Swaps in a minibinder against a Bacillales immunity protein domain

The binder covered an exposed strand edge, the hydrophobic side chains beside it and a neighbouring acidic helix on its target, an Immunity MXAN-0049 protein domain-containing protein from Bacillales. All structures and binding outcomes here were computed, not measured.

Target: MRFYKLLMDDSDDRDVVAHCIDTKGFEQYELSEGKYIHNWNSEITFYFDPKEAEKLTDYLANNLGWFIVSERFKAILEEVDSGIQYLPVNVVNKGENKILKGFSVANILNVVDALNLEHSDYSVFELDGERIYSIKKYALCKEAIQSKHIIKLKGDEIPIFISEELRELIEKNNITGFDFLEVKVI

Starting binder, 64 residues: SKPLIKIKLSKNKEILIFSEEEFKEFLEELKKMEGEDREIIIDLLKKAYEKNPKLREIFKKILE

The two are predicted to dock like this:
Amino acid sequence: MRFYKLLMDDSDDRDVVAHCIDTKGFEQYELSEGKYIHNWNSEITFYFDPKEAEKLTDYLANNLGWFIVSERFKAILEEVDSGIQYLPVNVVNKGENKILKGFSVANILNVVDALNLEHSDYSVFELDGERIYSIKKYALCKEAIQSKHIIKLKGDEIPIFISEELRELIEKNNITGFDFLEVKVI
Amino acid sequence: SKPLIKIKLSKNKEILIFSEEEFKEFLEELKKMEGEDREIIIDLLKKAYEKNPKLREIFKKILE
């Protein structure tokens, strides 16, 4: 059984990095927690300059670090997992003042207690009895990830982890904007 | 006495901070740091700021 940390592919400088200045009252971190969002504002808008970049990837790089997905990637995710909340955003080409619809933040709600700290390489911050981890080398608990395809980890909710099955589907369909780092499964 | 903030970078590396004033001094020293330890501490502080209201409160006091 193989699992991967999902990475942004930053190898091509011509890929769009979209920028949002006004998050309409949401804090940047609220979409990193794996919690359902009740009062989403679909007028949240990301901008790019066609002079600076050419390609809109299916995982759209952006200044907020949000998991923004194209419509076709969303369709693939919907086939494999029902634990994702999709939150529409506008993407605007500054050169044309044209709103590109179909992009959404994919809010991963599958927060799984799968982090194997004993076999992981990590650092810890502690304040007021709360512990926060920074993981250098991930190890995941095999039984906790059974039959899962896309998850977040309880205790370290920012990164996204995917199954080999989903990685293969991404590659088969030429879904763009990703790189993958295999993690240990014990 | 108990530290206010504890940062464990590895099994043999930890930083103990006993007051908000020591934390302010630590943040100034962090600006001078280089390498992996700096990046780890920044990652931890960013995550902790997002999750821990007491840390957000401490930052507000320091930035006054």

The binder's first strand paired with target Val124 and Glu126, while that strand and the second and third helices enclosed target Phe125 and Leu127. Each mutant was made from and compared with the incumbent, the best design so far. Swapped residues are always the binder's.

Mutant 1. Ile5 to Asn changed a strand residue resting on target Phe125 and Leu127. Modelled with the target, the mutant seemed a far weaker binder. No reliable pose emerged, probably because a polar amide suited this hydrophobic patch poorly.

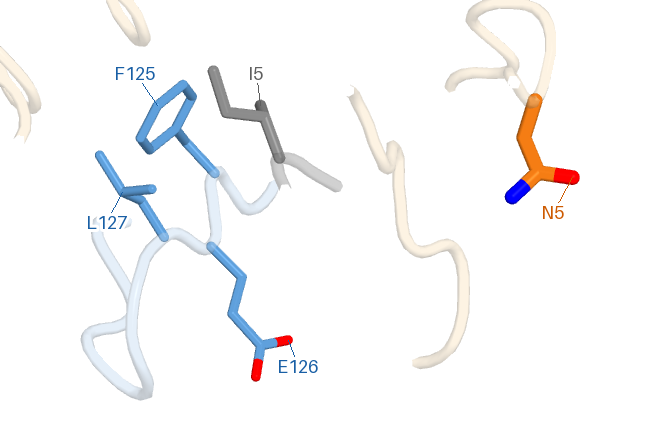
Ile5 to Asn, overlaid on the earlier pose near Phe125, Glu126 and Leu127, with the old side chain gray, the new orange and target residues blue. Here and below, any dashes link polar atoms that lie close in one sampled model; the text counts only contacts that most of the models share.

Mutant 2. Glu36 to Arg and Leu44 to Tyr, in the second helix, accompanied Lys54 to Met in the third. Glu36 had paired with target Lys136, Leu44 had nestled against target Ser123 to Phe125, Tyr133 and Ser134, and Lys54 had touched target Leu127 and Asp128. Predicted binding fell sharply. The pose became uncertain; charge reversal or crowding by tyrosine could have contributed.

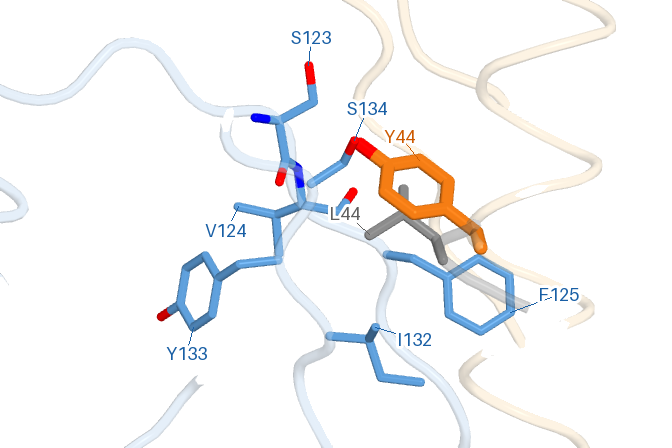
Leu44 to Tyr among target Ser123, Val124, Phe125, Ile132, Tyr133 and Ser134.

Mutant 3. Leu4 to Ile altered a strand residue touching target Leu127. Checked in silico, it looked like a wash, and the incumbent stayed. Isoleucine only grazed target Glu126 to Asp128, suggesting that the original contact mattered little.

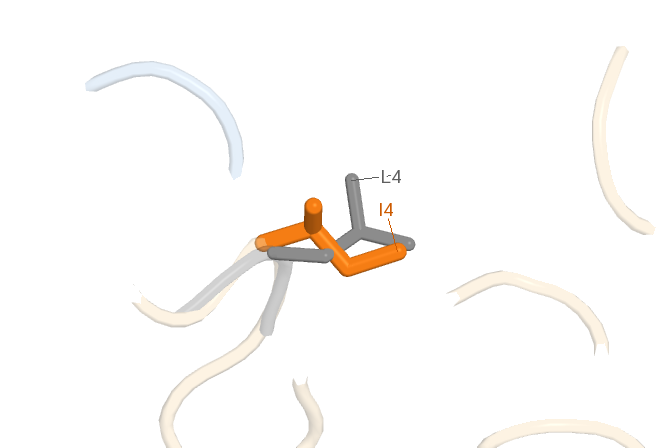
Leu4 to Ile, with the old binder overlaid on the new pose.

Mutant 4. Ile7 to His replaced a strand side chain lying against target Phe125. With it in place, the binder was predicted to hold far more loosely. No dependable pose remained, perhaps because the polar ring made a poor partner for phenylalanine here.

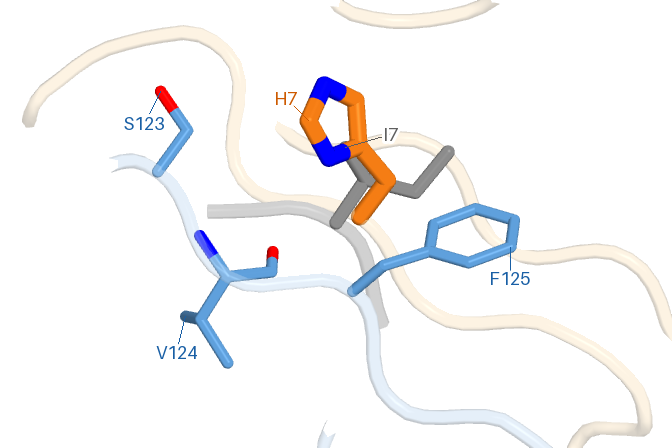
Ile7 to His beside target Ser123, Val124 and Phe125.

Mutant 5. Glu50 to Ala shortened a second-helix residue touching target Tyr29. The modelled mutant was seemingly a stronger binder and became the incumbent. Alanine still reached Tyr29, and binder Lys51 settled against target Glu157. Removing a negative charge near the acidic helix probably helped.

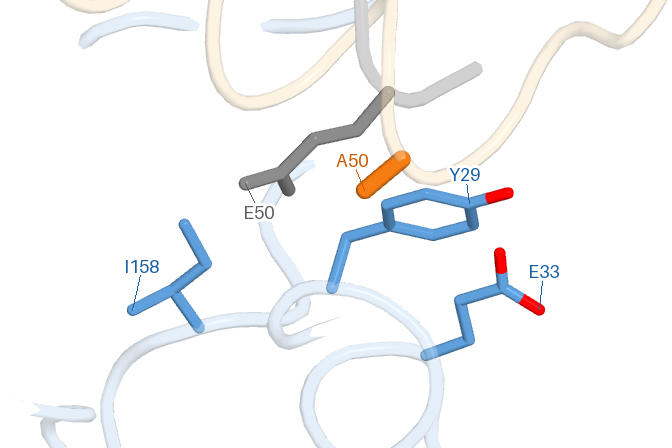
Glu50 to Ala near target Tyr29, Glu33 and Ile158.

Mutant 6. Lys8 to Thr, Lys51 to Ser and Leu55 to Phe came together. Lys8, in the strand, had met target Val124; Lys51, in the second helix, had touched target Ile132 and formed salt bridges with Glu130 and Glu157; Leu55, in the third, had covered target Phe125 and Leu127. Predicted binding went up, and all three were kept. Thr8 preserved the backbone hydrogen bond, Ser51 made little contact, and Phe55 covered the same patch, possibly more fully. Binder Arg56 and Lys60 gained salt bridges to target Glu33 and Glu27, respectively. No single swap could be credited.

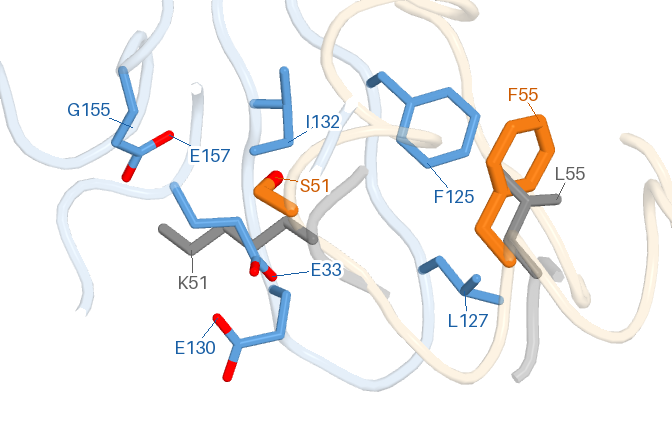
Lys51 to Ser and Leu55 to Phe near target Glu33, Phe125, Leu127, Glu130, Ile132 and Glu157.

Mutant 7. Ala50 to Lys was paired with Pro53 to Arg. Ala50 by then only skimmed target Tyr29, Ser32 and Glu33, and Pro53, in the third helix, had no lasting contact. In silico this looked like an upgrade, and both were carried forward. Lys50 lay against target Tyr29 and Ile158, and Arg53 formed a salt bridge with Glu30. Long, positive side chains plausibly suited this acidic surface.

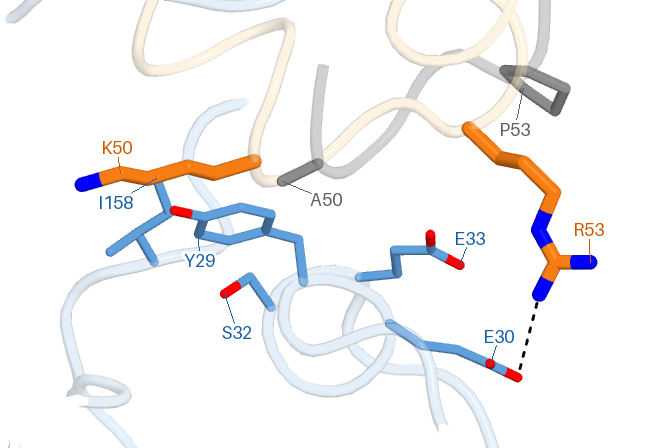
Ala50 to Lys and Pro53 to Arg near target Tyr29, Glu30, Ser32, Glu33 and Ile158.

Mutant 8. Phe23 to Leu changed a first-helix residue with no persistent target contact. The binder was then predicted to hold more tightly, making this the incumbent. Leucine also stayed off the interface, so the contacts did not explain the gain.

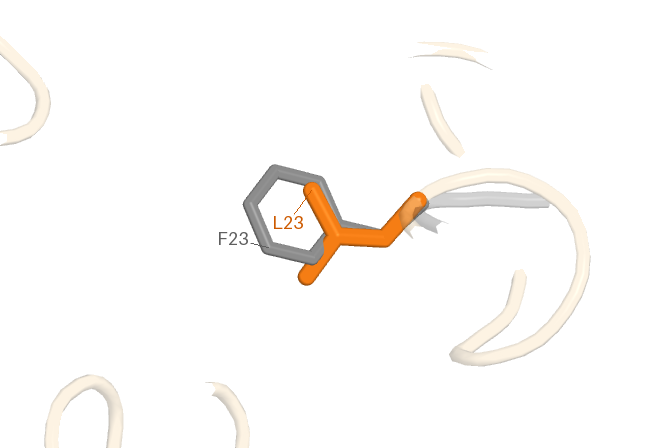
Phe23 to Leu, with no target residue close enough to draw.

Mutant 9. Arg53 to Lys altered the third-helix residue now bridging target Glu30 and Glu33. The modelled mutant appeared to bind far more weakly. Lysine lost both salt bridges and merely brushed Glu33. Charge alone was apparently insufficient without arginine's reach and broad guanidinium group.

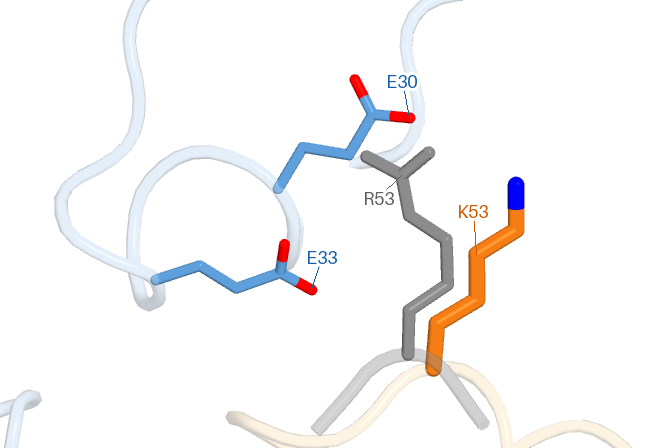
Arg53 to Lys beside target Glu30 and Glu33.

Mutant 10. Lys50 to Glu, Ser51 to Lys and Arg53 to Glu spanned the turn between the last helices. Lys50 had touched target Tyr29 and Ile158, Ser51 very little, and Arg53 target Glu30 and Glu33. Predicted binding dropped steeply. Lys51 regained target Ile132 and Glu157, but Glu50 kept only Tyr29, Glu53 disengaged, and binder Arg56 lost its salt bridge. Repulsion from the acidic helix was a likely cause.

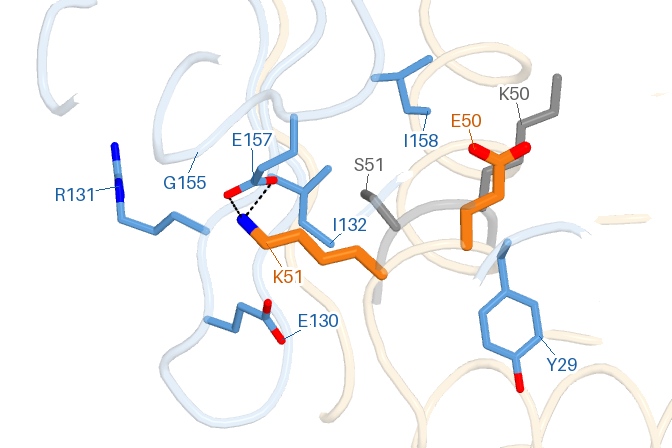
Ser51 to Lys and Lys50 to Glu near target Tyr29, Glu130, Ile132, Glu157 and Ile158.

Mutant 11. Lys6 to Glu reversed the charge of a strand residue that met target Glu126 through both a backbone hydrogen bond and packing. The computed result was a large downgrade. The hydrogen bond survived, but the acids now sat close together and probably repelled. Binder Arg53 also lost its salt bridge to target Glu33.

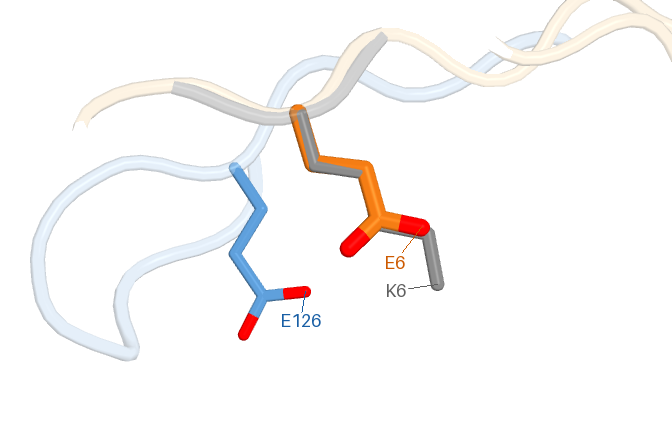
Lys6 to Glu beside target Glu126.

Mutant 12. Ile5 to Val and Leu9 to Gln, in the strand, joined Tyr49 to Met in the second helix. The old residues had touched target Phe125, Ser123 (faintly) and Tyr29, respectively. With these swaps, binding was expected to be far looser. No trustworthy pose emerged; thinner cover over both target rings was one possible reason.

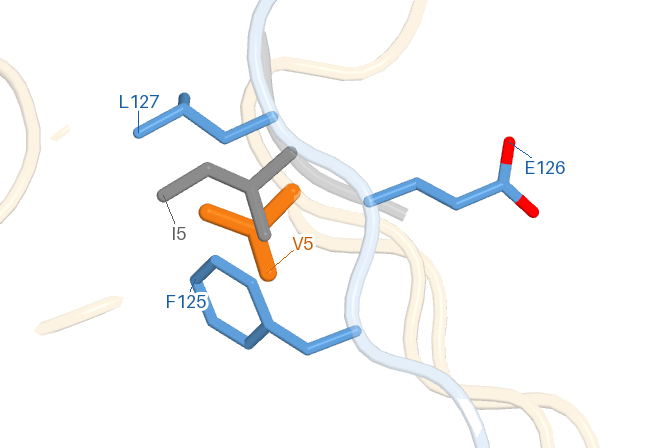
Ile5 to Val near target Phe125, Glu126 and Leu127.

Mutant 13. Ile7 to Leu, Ser51 to Arg and Arg56 to Met were combined. Ile7 had rested on target Phe125, Ser51 had been nearly free, and third-helix Arg56 had engaged target Glu27, Tyr29 and Glu33. The modelled mutant seemed a much weaker binder. Leu7 kept Phe125 and Arg51 made only glancing contacts, while Met56 disengaged and binder Arg53 lost target Glu30. A weakened hold on the acidic helix was the likeliest explanation.

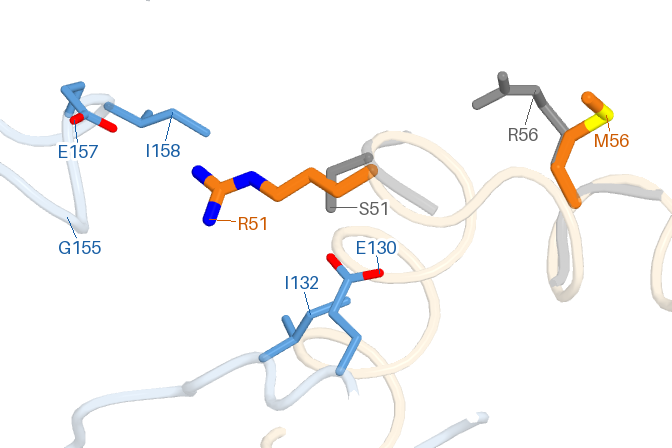
Ser51 to Arg and Arg56 to Met near target Glu130, Ile132, Glu157 and Ile158, with the old binder overlaid on the new pose.

Mutant 14. Leu45 to Phe enlarged a second-helix residue touching target Phe125. Predicted binding went down. The contact persisted, so the cause was unclear, though the ring may have crowded its neighbours.

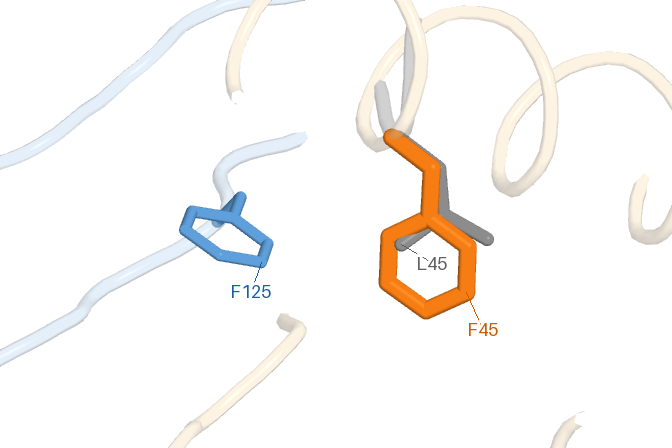
Leu45 to Phe beside target Phe125.

Mutant 15. Leu9 to Asp and Arg56 to Ser replaced a strand residue grazing target Ser123 and the arginine spanning target Glu27, Tyr29 and Glu33. In silico this looked like a major downgrade. Asp9 touched Ser123, and binder Ser10 gained hydrogen bonds to target Asp121 and Tyr122. However, Ser56 kept only Tyr29, binder Tyr49 and Lys50 left that ring, and Arg53 lost target Glu30. The added hydrogen bonds apparently could not compensate.

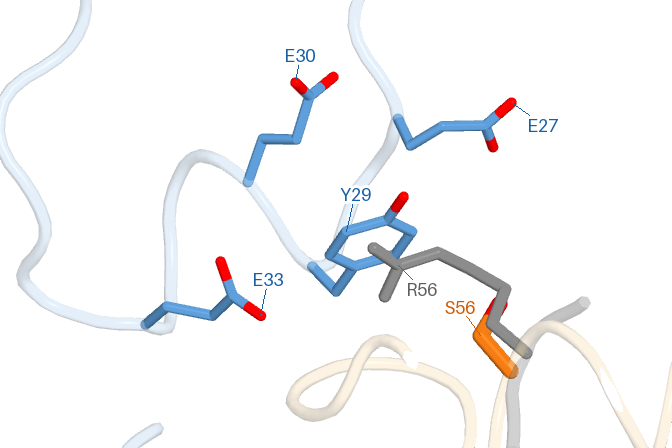
Arg56 to Ser near target Glu27, Tyr29, Glu30 and Glu33.

Mutant 16. Ile7 to Glu, Tyr49 to Glu and Arg53 to Glu changed the strand's contact with target Phe125, the second helix's with Tyr29, and the third's with Glu30 and Glu33. The resulting binder was predicted to hold far more loosely. Its pose was unresolved, plausibly because acids now faced both hydrophobic and acidic surfaces.

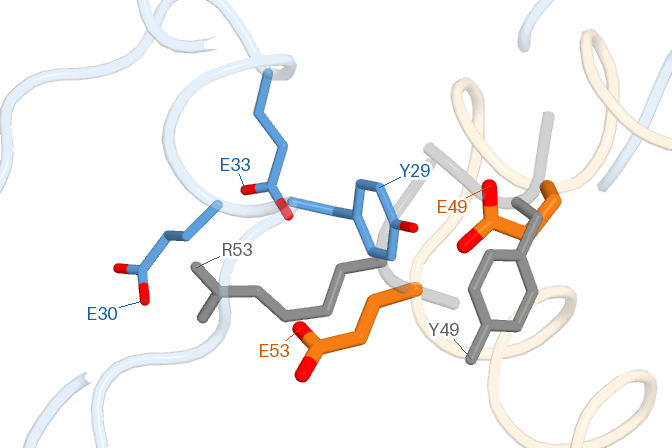
Arg53 to Glu and Tyr49 to Glu, overlaid on the earlier pose near target Tyr29, Glu30 and Glu33.

The best design was mutant 8, with a confidently modelled interface and far better predicted binding than the start. It carried Lys8 to Thr, Phe23 to Leu, Glu50 to Lys, Lys51 to Ser, Pro53 to Arg and Leu55 to Phe.

Final binder: SKPLIKITLSKNKEILIFSEEELKEFLEELKKMEGEDREIIIDLLKKAYKSNRKFREIFKKILE

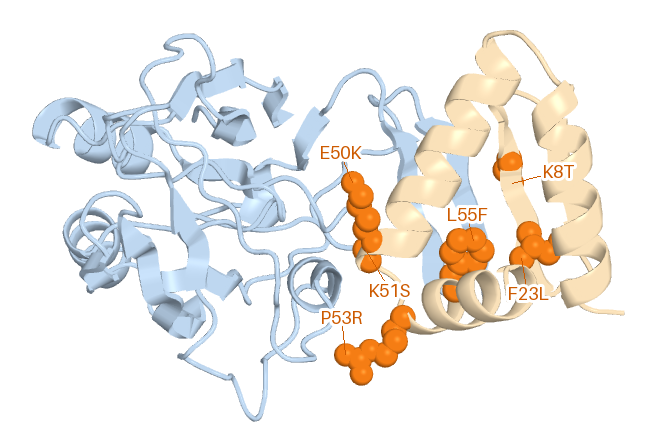
The final complex, with the target pale blue, the binder pale orange and side chains differing from the start as orange spheres.

The predictions favored hydrophobic cover for target Phe125 and Leu127, supplied by binder Ile5, Ile7, Leu44, Leu45, Ala48 and Phe55, alongside backbone pairing through Lys6 and Thr8. They also favored positive side chains toward the target's acids: Lys6 beside Glu126, Arg53 at Glu30 and Glu33, and Arg56 at Glu33, with Tyr49 and Lys50 against Tyr29. Binder Lys47 and Lys60 added salt bridges to target Asp156 and Glu27, but were never varied.

The predictions disfavored polar residues at binder positions 5 and 7, phenylalanine at 45, acids at 6 and 50, and even lysine at 53. Losing Arg56 or placing an acid at 53 also fared badly, though only in combination with other swaps.